Student: The target is an autoinducer-binding protein from Hyphomicrobiales: MSSNKLRDSLNHTIRFIHDLDRARNLKDISTQVLRHLSQIGAEHVIATSIPRLGTTGRQQLSHVLFQDIPQEWISRYSTRGYAFVDPTIRRMMSGTAPFYWNELDPDIKDDPAARRVMEEAGEFNLKTGFSSSLLTLDGQSVAFSLSGRQLSNDPEMRGMLTLIASYAIGRAIALNQEATTSEQGKMVSLSAREREALQWASEGKADWEIGEVMNISEHGADKHLRSVRSKLGASNRTHAVAEAIRRGLIA

The starting binder is this nanobody: EVQLVESGGGLVQAGGSLRLSCAASGFTSSEYIMGWYRQAPGKQRVVVASINTDGAALYSNSVKGRFTISRDNAKNTVYLQMNSLKPEDTAVYYCAKPKPGSYQPFSDDADYWGQGTQVTVSS

Predicted structure:
């Protein structure tokens, strides 16, 4: 690789990171991904969480993190249940290595349903693509797919695309956390005494112990903790502690 | 009027088998994704198995290899064959026409639900 090509690739990646850091919403993320990758034939992108095996029903829901996919294709795909037979989904669930879609040929040559999915995607200019699955820090798997009519499959770009997917997913998760924290913080105002009482409760102290540490009565400590549970919508003290930690109200 | 009527539940010993049936009326079930769900006491209703319009099936990890979803289009009926039953399979089982998901074969919401059938697995 010439030094000029390496420098150009680094500059492009740095610009992409800067633009993503300034993204204000999930739509900005998909727009920036496609803008920076249009020169390699990228026309469509989707990132969606994949349910973890053995999780509850709520945790099994698919969350689209960001997308730019023709709506008619999404509608057909979901109505026909194409996720059941989509070879990109199957490959991503069986491993974490990124792949270009043309690498699926051995997996699907004797599978008419899988080939039909890929053929019909081609009608919507999703003829070629790149997919990767990434494990987030909270243990969710995220599927990332980039596609177009003639997406470049240069082996040199596999690493760059994986990096771009990782940054884009990370930014999307951060935006969701910022929105959740900001909205929850606006709606919840714990007093200094409530916050202090909850902090001691998280350390395992009983109400009488909290009263002693805070120089208030046991009933005063209980009153603060009942107020905290009400403000956080918690069903019990343990739930209130967990919720407050999630929202960053205590450590 | 759309109706989903489950049958085949009951009391069974651990290691036993049951076959649940879901008779659909008011629509042609073979044209839609269909699913079996269960709700254990005090827990949320969760998907157990789903079958798409082409007959491809997917299963939750807790039942994979033990349960089989199938359909008989002539009878407009969906089945759940449950083998090697465990006490943790004890639940009310529901047949449903789930709302389609974008890129997921599972959904916890449905256009139509049956009334449910109780399955109890004794140890």
């Amino acid at each position: 690789m010439s030094s000029n090509k390496l420098r150009d690739s680094l500059n492009h990646t740095i610009r992409f990171i800067h633009d993503l850091d300034r993204a204000r919403n999930l739509k900005d993320i998909s727009t920036q991904v496609l803008r920076h990758l249009s020169q390699i034939g990228a026309e469509h992108v989707i990132a969606t969480s994949i349910p973890r095996l053995g999780t509850t029903g709520r945790q099994q829901l698919s969350h689209v993190l960001f997308q730019d996919i023709p709506q008619e294709w999404i509608s057909r795909y979901s109505t026909r249940g194409y996720a059941f037979v989509d070879p990109t989904i199957r490959r991503m669930m069986s491993g974490t290595a990124p792949f270009y879609w043309n690498e699926l040929d051995p997996d699907i040559k004797d599978d008419p349903a899988a080939r039909r999915v890929m053929e019909e995607a081609g009608e919507f200019n999703l003829k070629t693509g790149f997919s990767s699955s990434l494990l987030t820090l909270d243990g969710q798997s995220v599927a990332f797919s980039l596609s177009g009519r003639q997406l470049s499959n240069d082996p040199e770009m596999r690493g760059m695309l994986t990096l771009i997917a990782s940054y884009a997913i990370g930014r999307a998760i951060a935006l969701n956390q910022e929105a959740t924290t900001s909205e929850q913080g606006k709606m919840v105002s714990l007093s200094a005494r409530e916050r202090e009482a909850l902090q001691w409760a998280s350390e395992g102290k009983a109400d009488w112990e909290i009263g002693e540490v805070m120089n208030i009565s046991e009933h005063g400590a209980d009153k603060h903790l009942r107020s905290v549970r009400s403000k956080l919508g918690a069903s019990n003290r343990t739930h209130a502690v967990a919720e407050a930690i999630r929202r960053g109200l205590i450590a | 009027e759309v109706q989903l009527v489950e049958s085949g539940g009951g009391l069974v010993q651990a290691g036993g088998s049951l076959r649940l049936s879901c008779a659909a009326s008011g629509f042609t079930s073979s044209e839609y994704i269909m699913g079996w769900y269960r709700q254990a006491p005090g827990k949320q209703r969760v998907v157990v198995a789903s079958i798409n319009t082409d007959g491809a099936a997917l299963y939750s990890n807790s039942v994979k290899g033990r349960f089989t979803i199938s359909r008989d289009n002539a009878k407009n009926t969906v089945y759940l064959q449950m083998n090697s039953l465990k006490p943790e399979d004890t639940a009310v089982y529901y047949c449903a026409k789930p709302k389609p998901g974008s890129y997921q074969p599972f959904s916890d919401d449905a256009d139509y639900w049956g009334q449910g059938t109780q399955v109890t697995v004794s140890s």

Where do they meet?

Tutor: Mostly along a helical stretch of the target that includes Tyr77, Ser78, Gly81 and Phe84. The binder's CDR1 and CDR2 loops gather around Gly81 and Phe84, while CDR3 also reaches target Ile46 and Pro51. Numbering is sequential along each chain, with no antibody scheme. All structures and effects here come from comparing computed predictions, and none is measured.

Student: Should p.Asn52Gln, in CDR2, be avoided?

Tutor: Yes, predicted binding drops sharply. Binder Asn52 hydrogen-bonds to the backbone of target Gly81 and rests against Gly81 and Phe84. Glutamine keeps the amide but carries it one carbon farther out, which may spoil the fit. The variant has no reliable pose to confirm that.

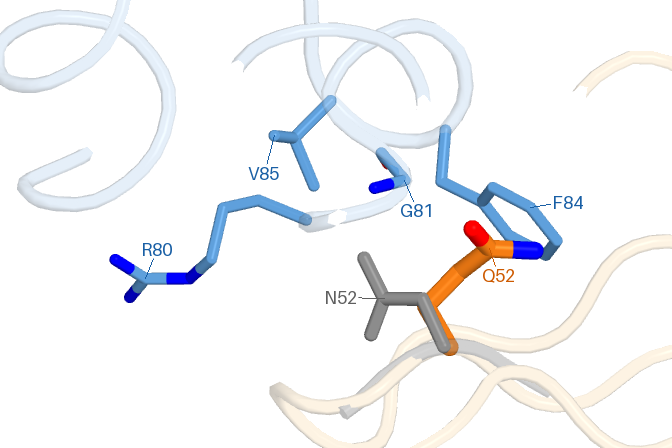
The p.Asn52Gln variant laid onto the earlier pose, with the old side chain gray, the new one orange, and target Arg80, Gly81, Phe84 and Val85 blue. Here and below, any dashes link polar atoms that lie close in one sampled model; some don't hold up in repeat predictions, and the text doesn't count them.

Student: Would p.Gln104Asn with p.Asp108Asn, both in CDR3, make the binder better?

Tutor: Probably not; the prediction looks worse. In the parent sequence, meaning the best design so far, Gln104 hydrogen-bonds to the backbone of target Ser49 and touches Pro51 and Ser62, while Asp108 meets target Leu61. The variant shortens one side chain and neutralizes the other. Its placement is uncertain, and neither mutation can be singled out.

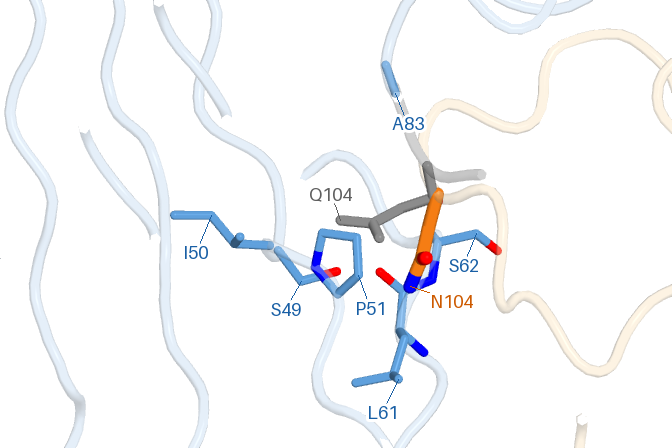
The p.Gln104Asn mutation, with target Ser49, Pro51, Leu61 and Ser62.

Student: Is the p.Gln104Gly variant worse at binding than the parent sequence?

Tutor: No, they are predicted to be comparable. Glycine gives up the hydrogen bond to target Ser49 and only grazes Ser62 and Ala83, suggesting that the glutamine's contacts contribute little in this design. The parent sequence stays.

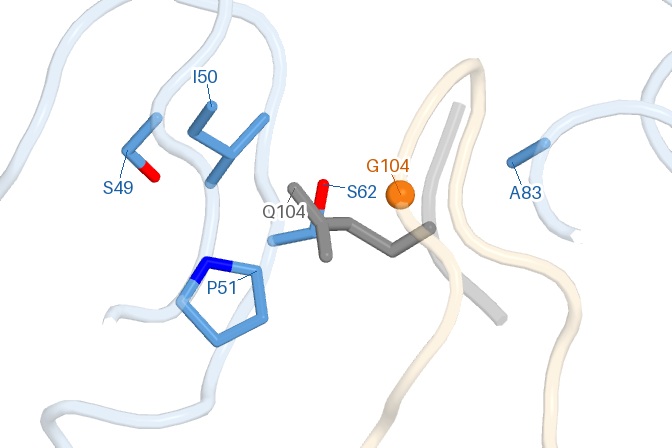
The p.Gln104Gly mutation, with target Ser49, Pro51, Ser62 and Ala83.

Student: Should the pairing of p.Ile33Thr and p.Ala56Val be avoided?

Tutor: Yes, modelled binding falls steeply. Ile33 in CDR1 lies against target Gly81, and Ala56 in CDR2 against target Phe84. Threonine adds polarity and valine adds bulk. Either might disturb this patch, but no dependable pose emerges to show how.

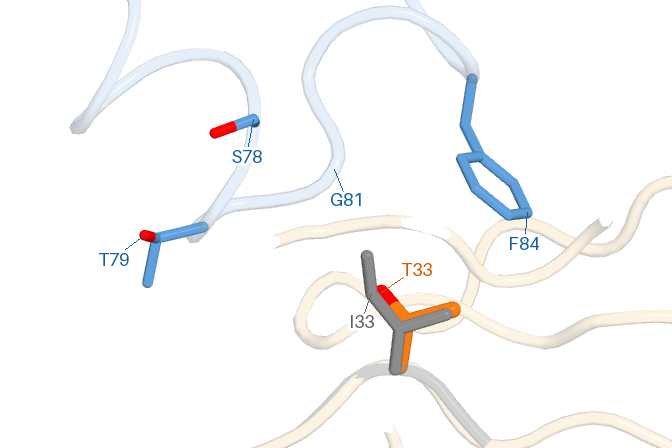
The p.Ile33Thr mutation laid onto the earlier pose, with target Thr79, Gly81 and Phe84.

Student: Would p.Leu58Tyr together with p.Tyr103Leu improve things?

Tutor: Probably not; the computed result is far worse, with no trustworthy pose. Leu58 in CDR2 originally touches target Phe84, and Tyr103 in CDR3 touches target Ile46 and Tyr77. Crowding at the first position or loss of the ring at the second could be responsible.

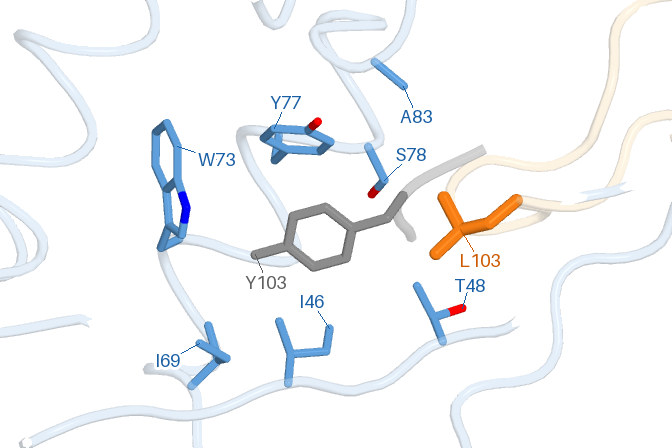
The p.Tyr103Leu mutation laid onto the earlier pose, with target Ile46, Trp73 and Tyr77.

Student: Does p.Ser102Tyr, in CDR3, bind worse than the parent sequence?

Tutor: No, it is predicted to bind far better. Serine only brushes target Ile74, Tyr77 and Ser78. Tyrosine nestles among target Ile46, Ile69, Trp73, Ile74 and Tyr77, hydrogen-bonds to Trp73 and makes a backbone hydrogen bond to His63. Binder Tyr103 also trades target Ile46 for Ile89, Met92 and Ala143. Filling a hydrophobic pocket probably explains much of the gain, and this variant becomes the parent sequence.

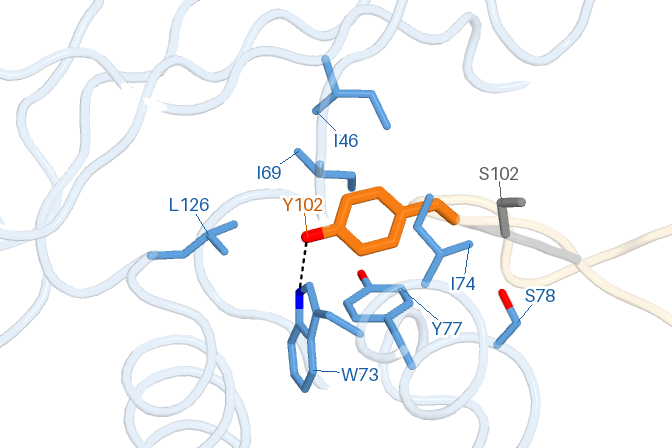
The p.Ser102Tyr mutation, with target Ile46, Ile69, Trp73, Ile74 and Tyr77.

Student: Should p.Ile33Gln be avoided?

Tutor: Not necessarily; it is predicted to be neutral. Like isoleucine, glutamine contacts target Gly81 and Phe84, and its backbone gains a hydrogen bond with that of target Thr79. That may be offset as binder Tyr102 loses target Ile69 and binder Tyr103 loses target Tyr77. The mutation is not kept.

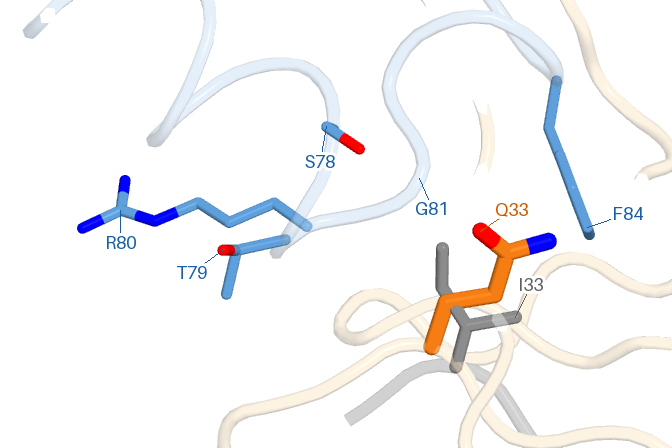
The p.Ile33Gln mutation, with target Thr79, Gly81 and Phe84.

Student: Would p.Asp54Tyr, in CDR2, make the binder better?

Tutor: Probably not; it looks worse in the model. Binder Asp54 forms a salt bridge with target Arg116. Tyrosine instead leans on target Arg80 and Tyr82, and binder Tyr102 loses target Ile69. The new packing apparently does not repay the lost charge pairing.

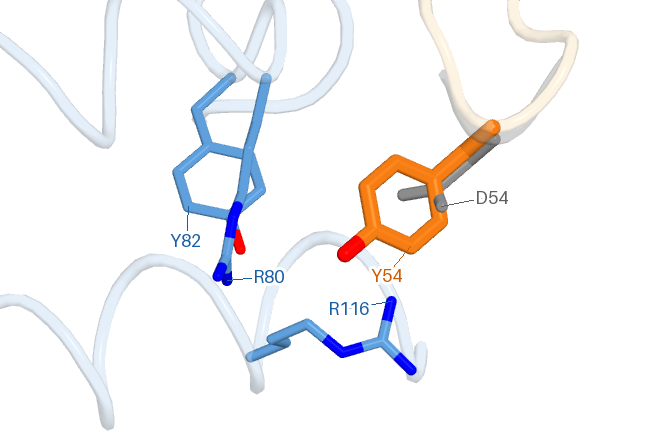
The p.Asp54Tyr mutation, with target Arg80, Tyr82 and Arg116.

Student: Is the p.Asn52Trp variant a weaker binder than the parent sequence?

Tutor: Yes, it is expected to be much weaker, and it cannot be placed with confidence. A bulky indole probably cannot reproduce the small amide's hydrogen bond to target Gly81 while fitting beside Phe84.

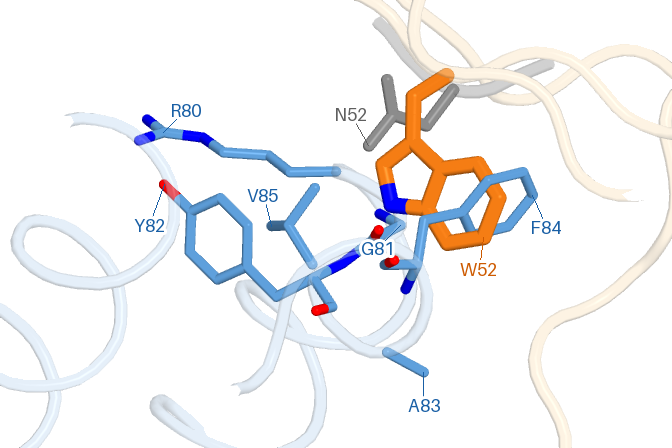
The p.Asn52Trp variant laid onto the earlier pose, with target Gly81, Tyr82 and Phe84.

Student: Should p.Tyr102Phe be avoided?

Tutor: Yes, computed binding drops. The ring still meets target Ile46, Trp73, Ile74 and Tyr77, but the Ile69 contact and the hydrogen bonds to Trp73 and His63 go, while a backbone hydrogen bond to target Ser78 appears. This suggests that tyrosine's hydroxyl helps seat the ring.

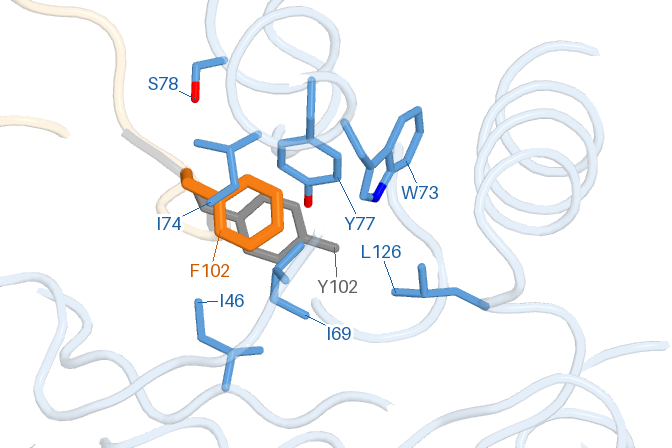
The p.Tyr102Phe mutation, with target Ile46, Trp73, Ile74, Tyr77 and Ser78.

Student: Would p.Asn52Met improve the binder?

Tutor: Probably not; the prediction is far worse and yields no convincing pose. Methionine is flexible, but it is longer than asparagine and has no amide to offer the backbone of target Gly81. Taken with glutamine and tryptophan, it suggests that this position needs both short reach and hydrogen bonding.

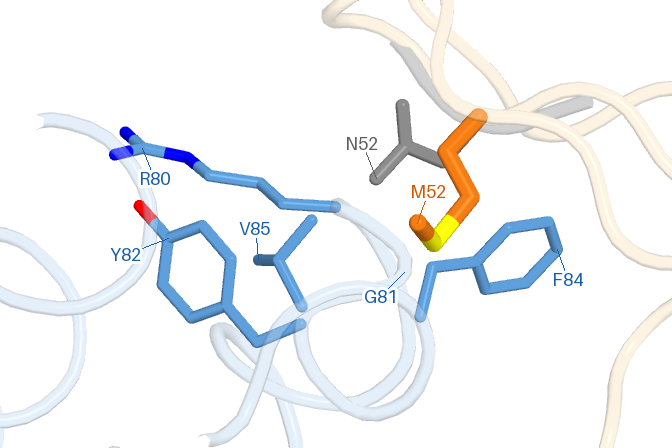
The p.Asn52Met variant laid onto the earlier pose, with target Arg80, Gly81 and Phe84.

Student: Is a variant with p.Ile33Val and p.Ala57Ser worse than the parent sequence?

Tutor: No, its predicted binding is better, and both mutations are carried forward. The smaller Val33 keeps target Phe84, leaves Gly81 and forms a backbone-to-backbone hydrogen bond with Thr79. Position 57 in CDR2 only skims target Phe84, as alanine or serine. Binder Tyr102 loses target Ile69, and binder Tyr103 loses target Tyr77. The neutral p.Ile33Gln shows the same bond and the same tyrosine losses, so these contacts do not explain the gain, and neither mutation earns sole credit.

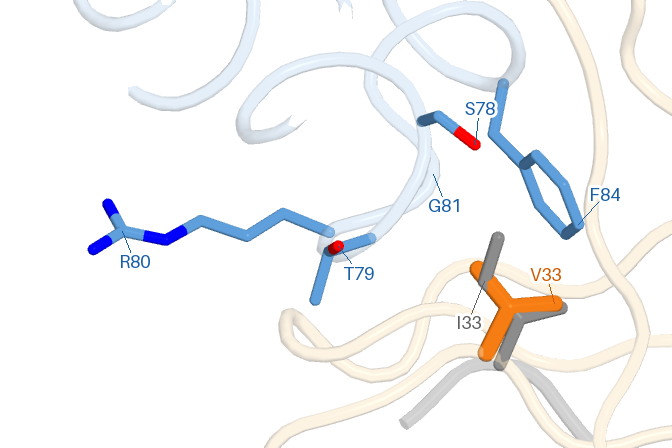
The p.Ile33Val mutation, with target Thr79, Gly81 and Phe84.

Student: Should p.Ser107Asn, in CDR3, be avoided?

Tutor: Yes, modelled binding declines. Neither residue makes lasting contact with the target, but binder Pro100 loses its backbone hydrogen bond to target Ser78. The effect may be indirect, through the shape of the loop.

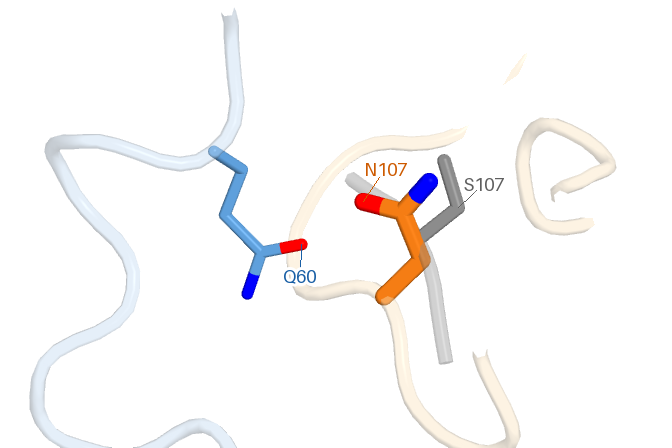
The p.Ser107Asn mutation, with target Gln60.

Student: Would p.Pro100Gln, in the same loop, make the binder better?

Tutor: Probably, yes; predicted binding improves, and the mutation joins the parent sequence. Both residues rest against target Ser78 and make a backbone hydrogen bond to it, so the contacts offer no explanation. Releasing proline's backbone constraint might let CDR3 settle more comfortably.

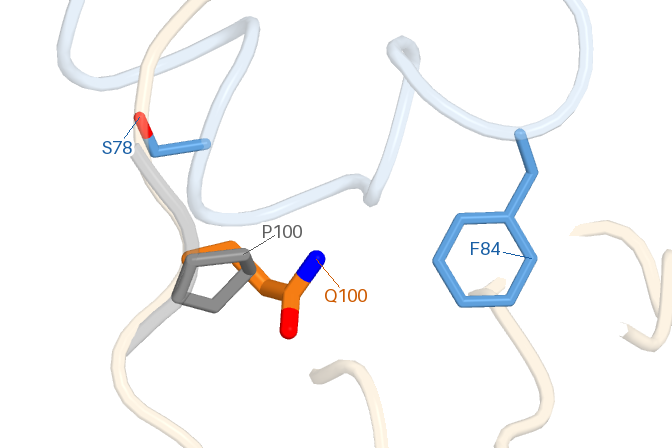
The p.Pro100Gln mutation, with the old binder laid onto the new pose beside target Ser78 and Phe84.

Student: Is the p.Tyr102Val variant worse at binding than the parent sequence?

Tutor: Yes, far worse in the prediction. Valine still touches target Ile46, Ile74 and Tyr77, but loses the packing against Trp73 and the hydrogen bonds to Trp73 and His63. Elsewhere, binder Ala56 parts from target Phe84, binder Tyr103 from target Thr88, and binder Gln100 loses its bond to target Ser78. A short hydrophobic side chain seems insufficient to anchor the loop.

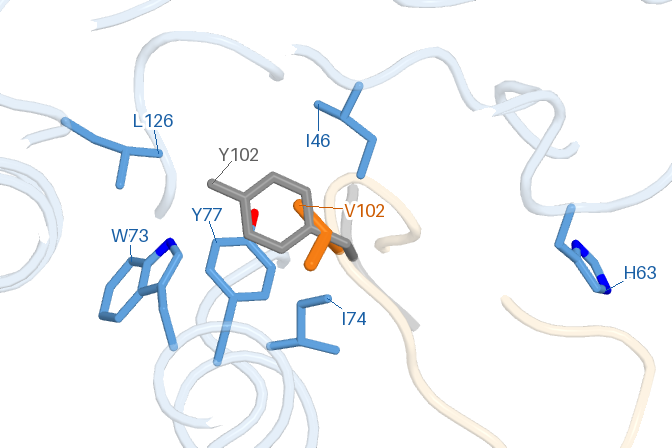
The p.Tyr102Val mutation, with target Ile46, His63, Trp73, Ile74 and Tyr77.

Student: Should p.Gln104Asn be avoided on its own?

Tutor: Yes, binding is expected to drop. In the current parent sequence, Gln104 lies against target His63, whereas the shorter asparagine meets target Pro51. Glycine is tolerated here in the starting design, so length alone is a doubtful explanation. The preference may depend on the rest of the loop.

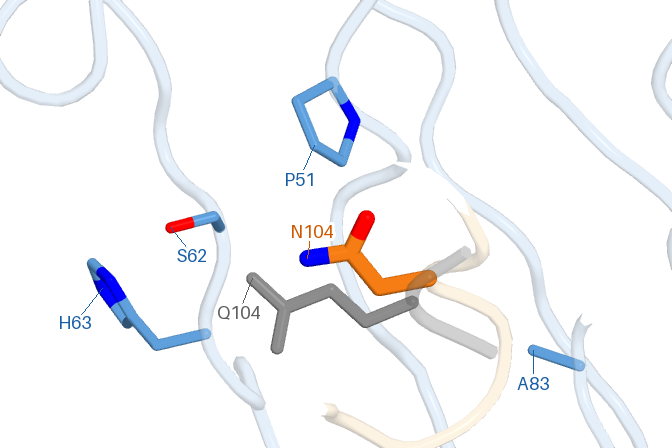
The p.Gln104Asn mutation, with target Pro51, Ser62, His63 and Ala83.

Student: Which design comes out best overall?

Tutor: The one carrying p.Ile33Val, p.Ala57Ser, p.Pro100Gln and p.Ser102Tyr. It has a confidently modelled interface and is predicted to bind far better than the start: EVQLVESGGGLVQAGGSLRLSCAASGFTSSEYVMGWYRQAPGKQRVVVASINTDGASLYSNSVKGRFTISRDNAKNTVYLQMNSLKPEDTAVYYCAKPKQGYYQPFSDDADYWGQGTQVTVSS

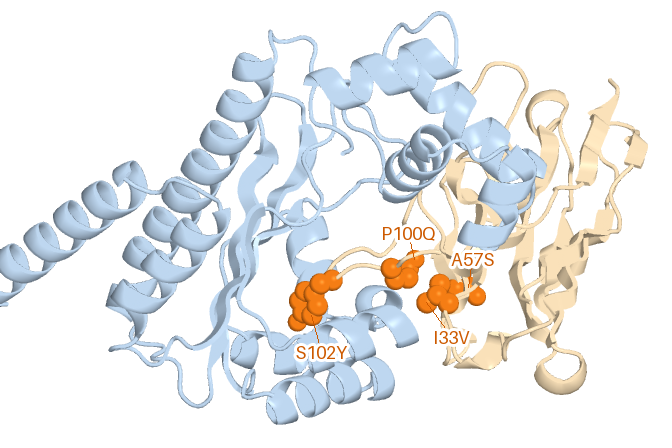
The whole final complex, with the target pale blue, the binder pale orange, and side chains that differ from the start as orange spheres.

Student: What does this target want from a binder?

Tutor: The predictions favor tyrosine at binder position 102, with its ring among target Ile46, Trp73, Ile74 and Tyr77 and a hydrogen bond to Trp73. Beside it, binder Tyr103 covers target Thr88, Ile89, Met92 and Ala143 and hydrogen-bonds to Ser145. They also favor the short amide of binder Asn52 against the backbone of target Gly81, with binder Val33, Ser50, Ala56 and Leu58 placing small or aliphatic side chains around target Phe84.

In supporting roles on the binder, they prefer an acidic Asp54, glutamine at 100 and 104, serine at 107, and Val33 paired with Ser57. They argue most strongly against longer side chains at 52 and small ones at 102, and also against phenylalanine at 102, tyrosine at 54, and asparagine at 104 or 107.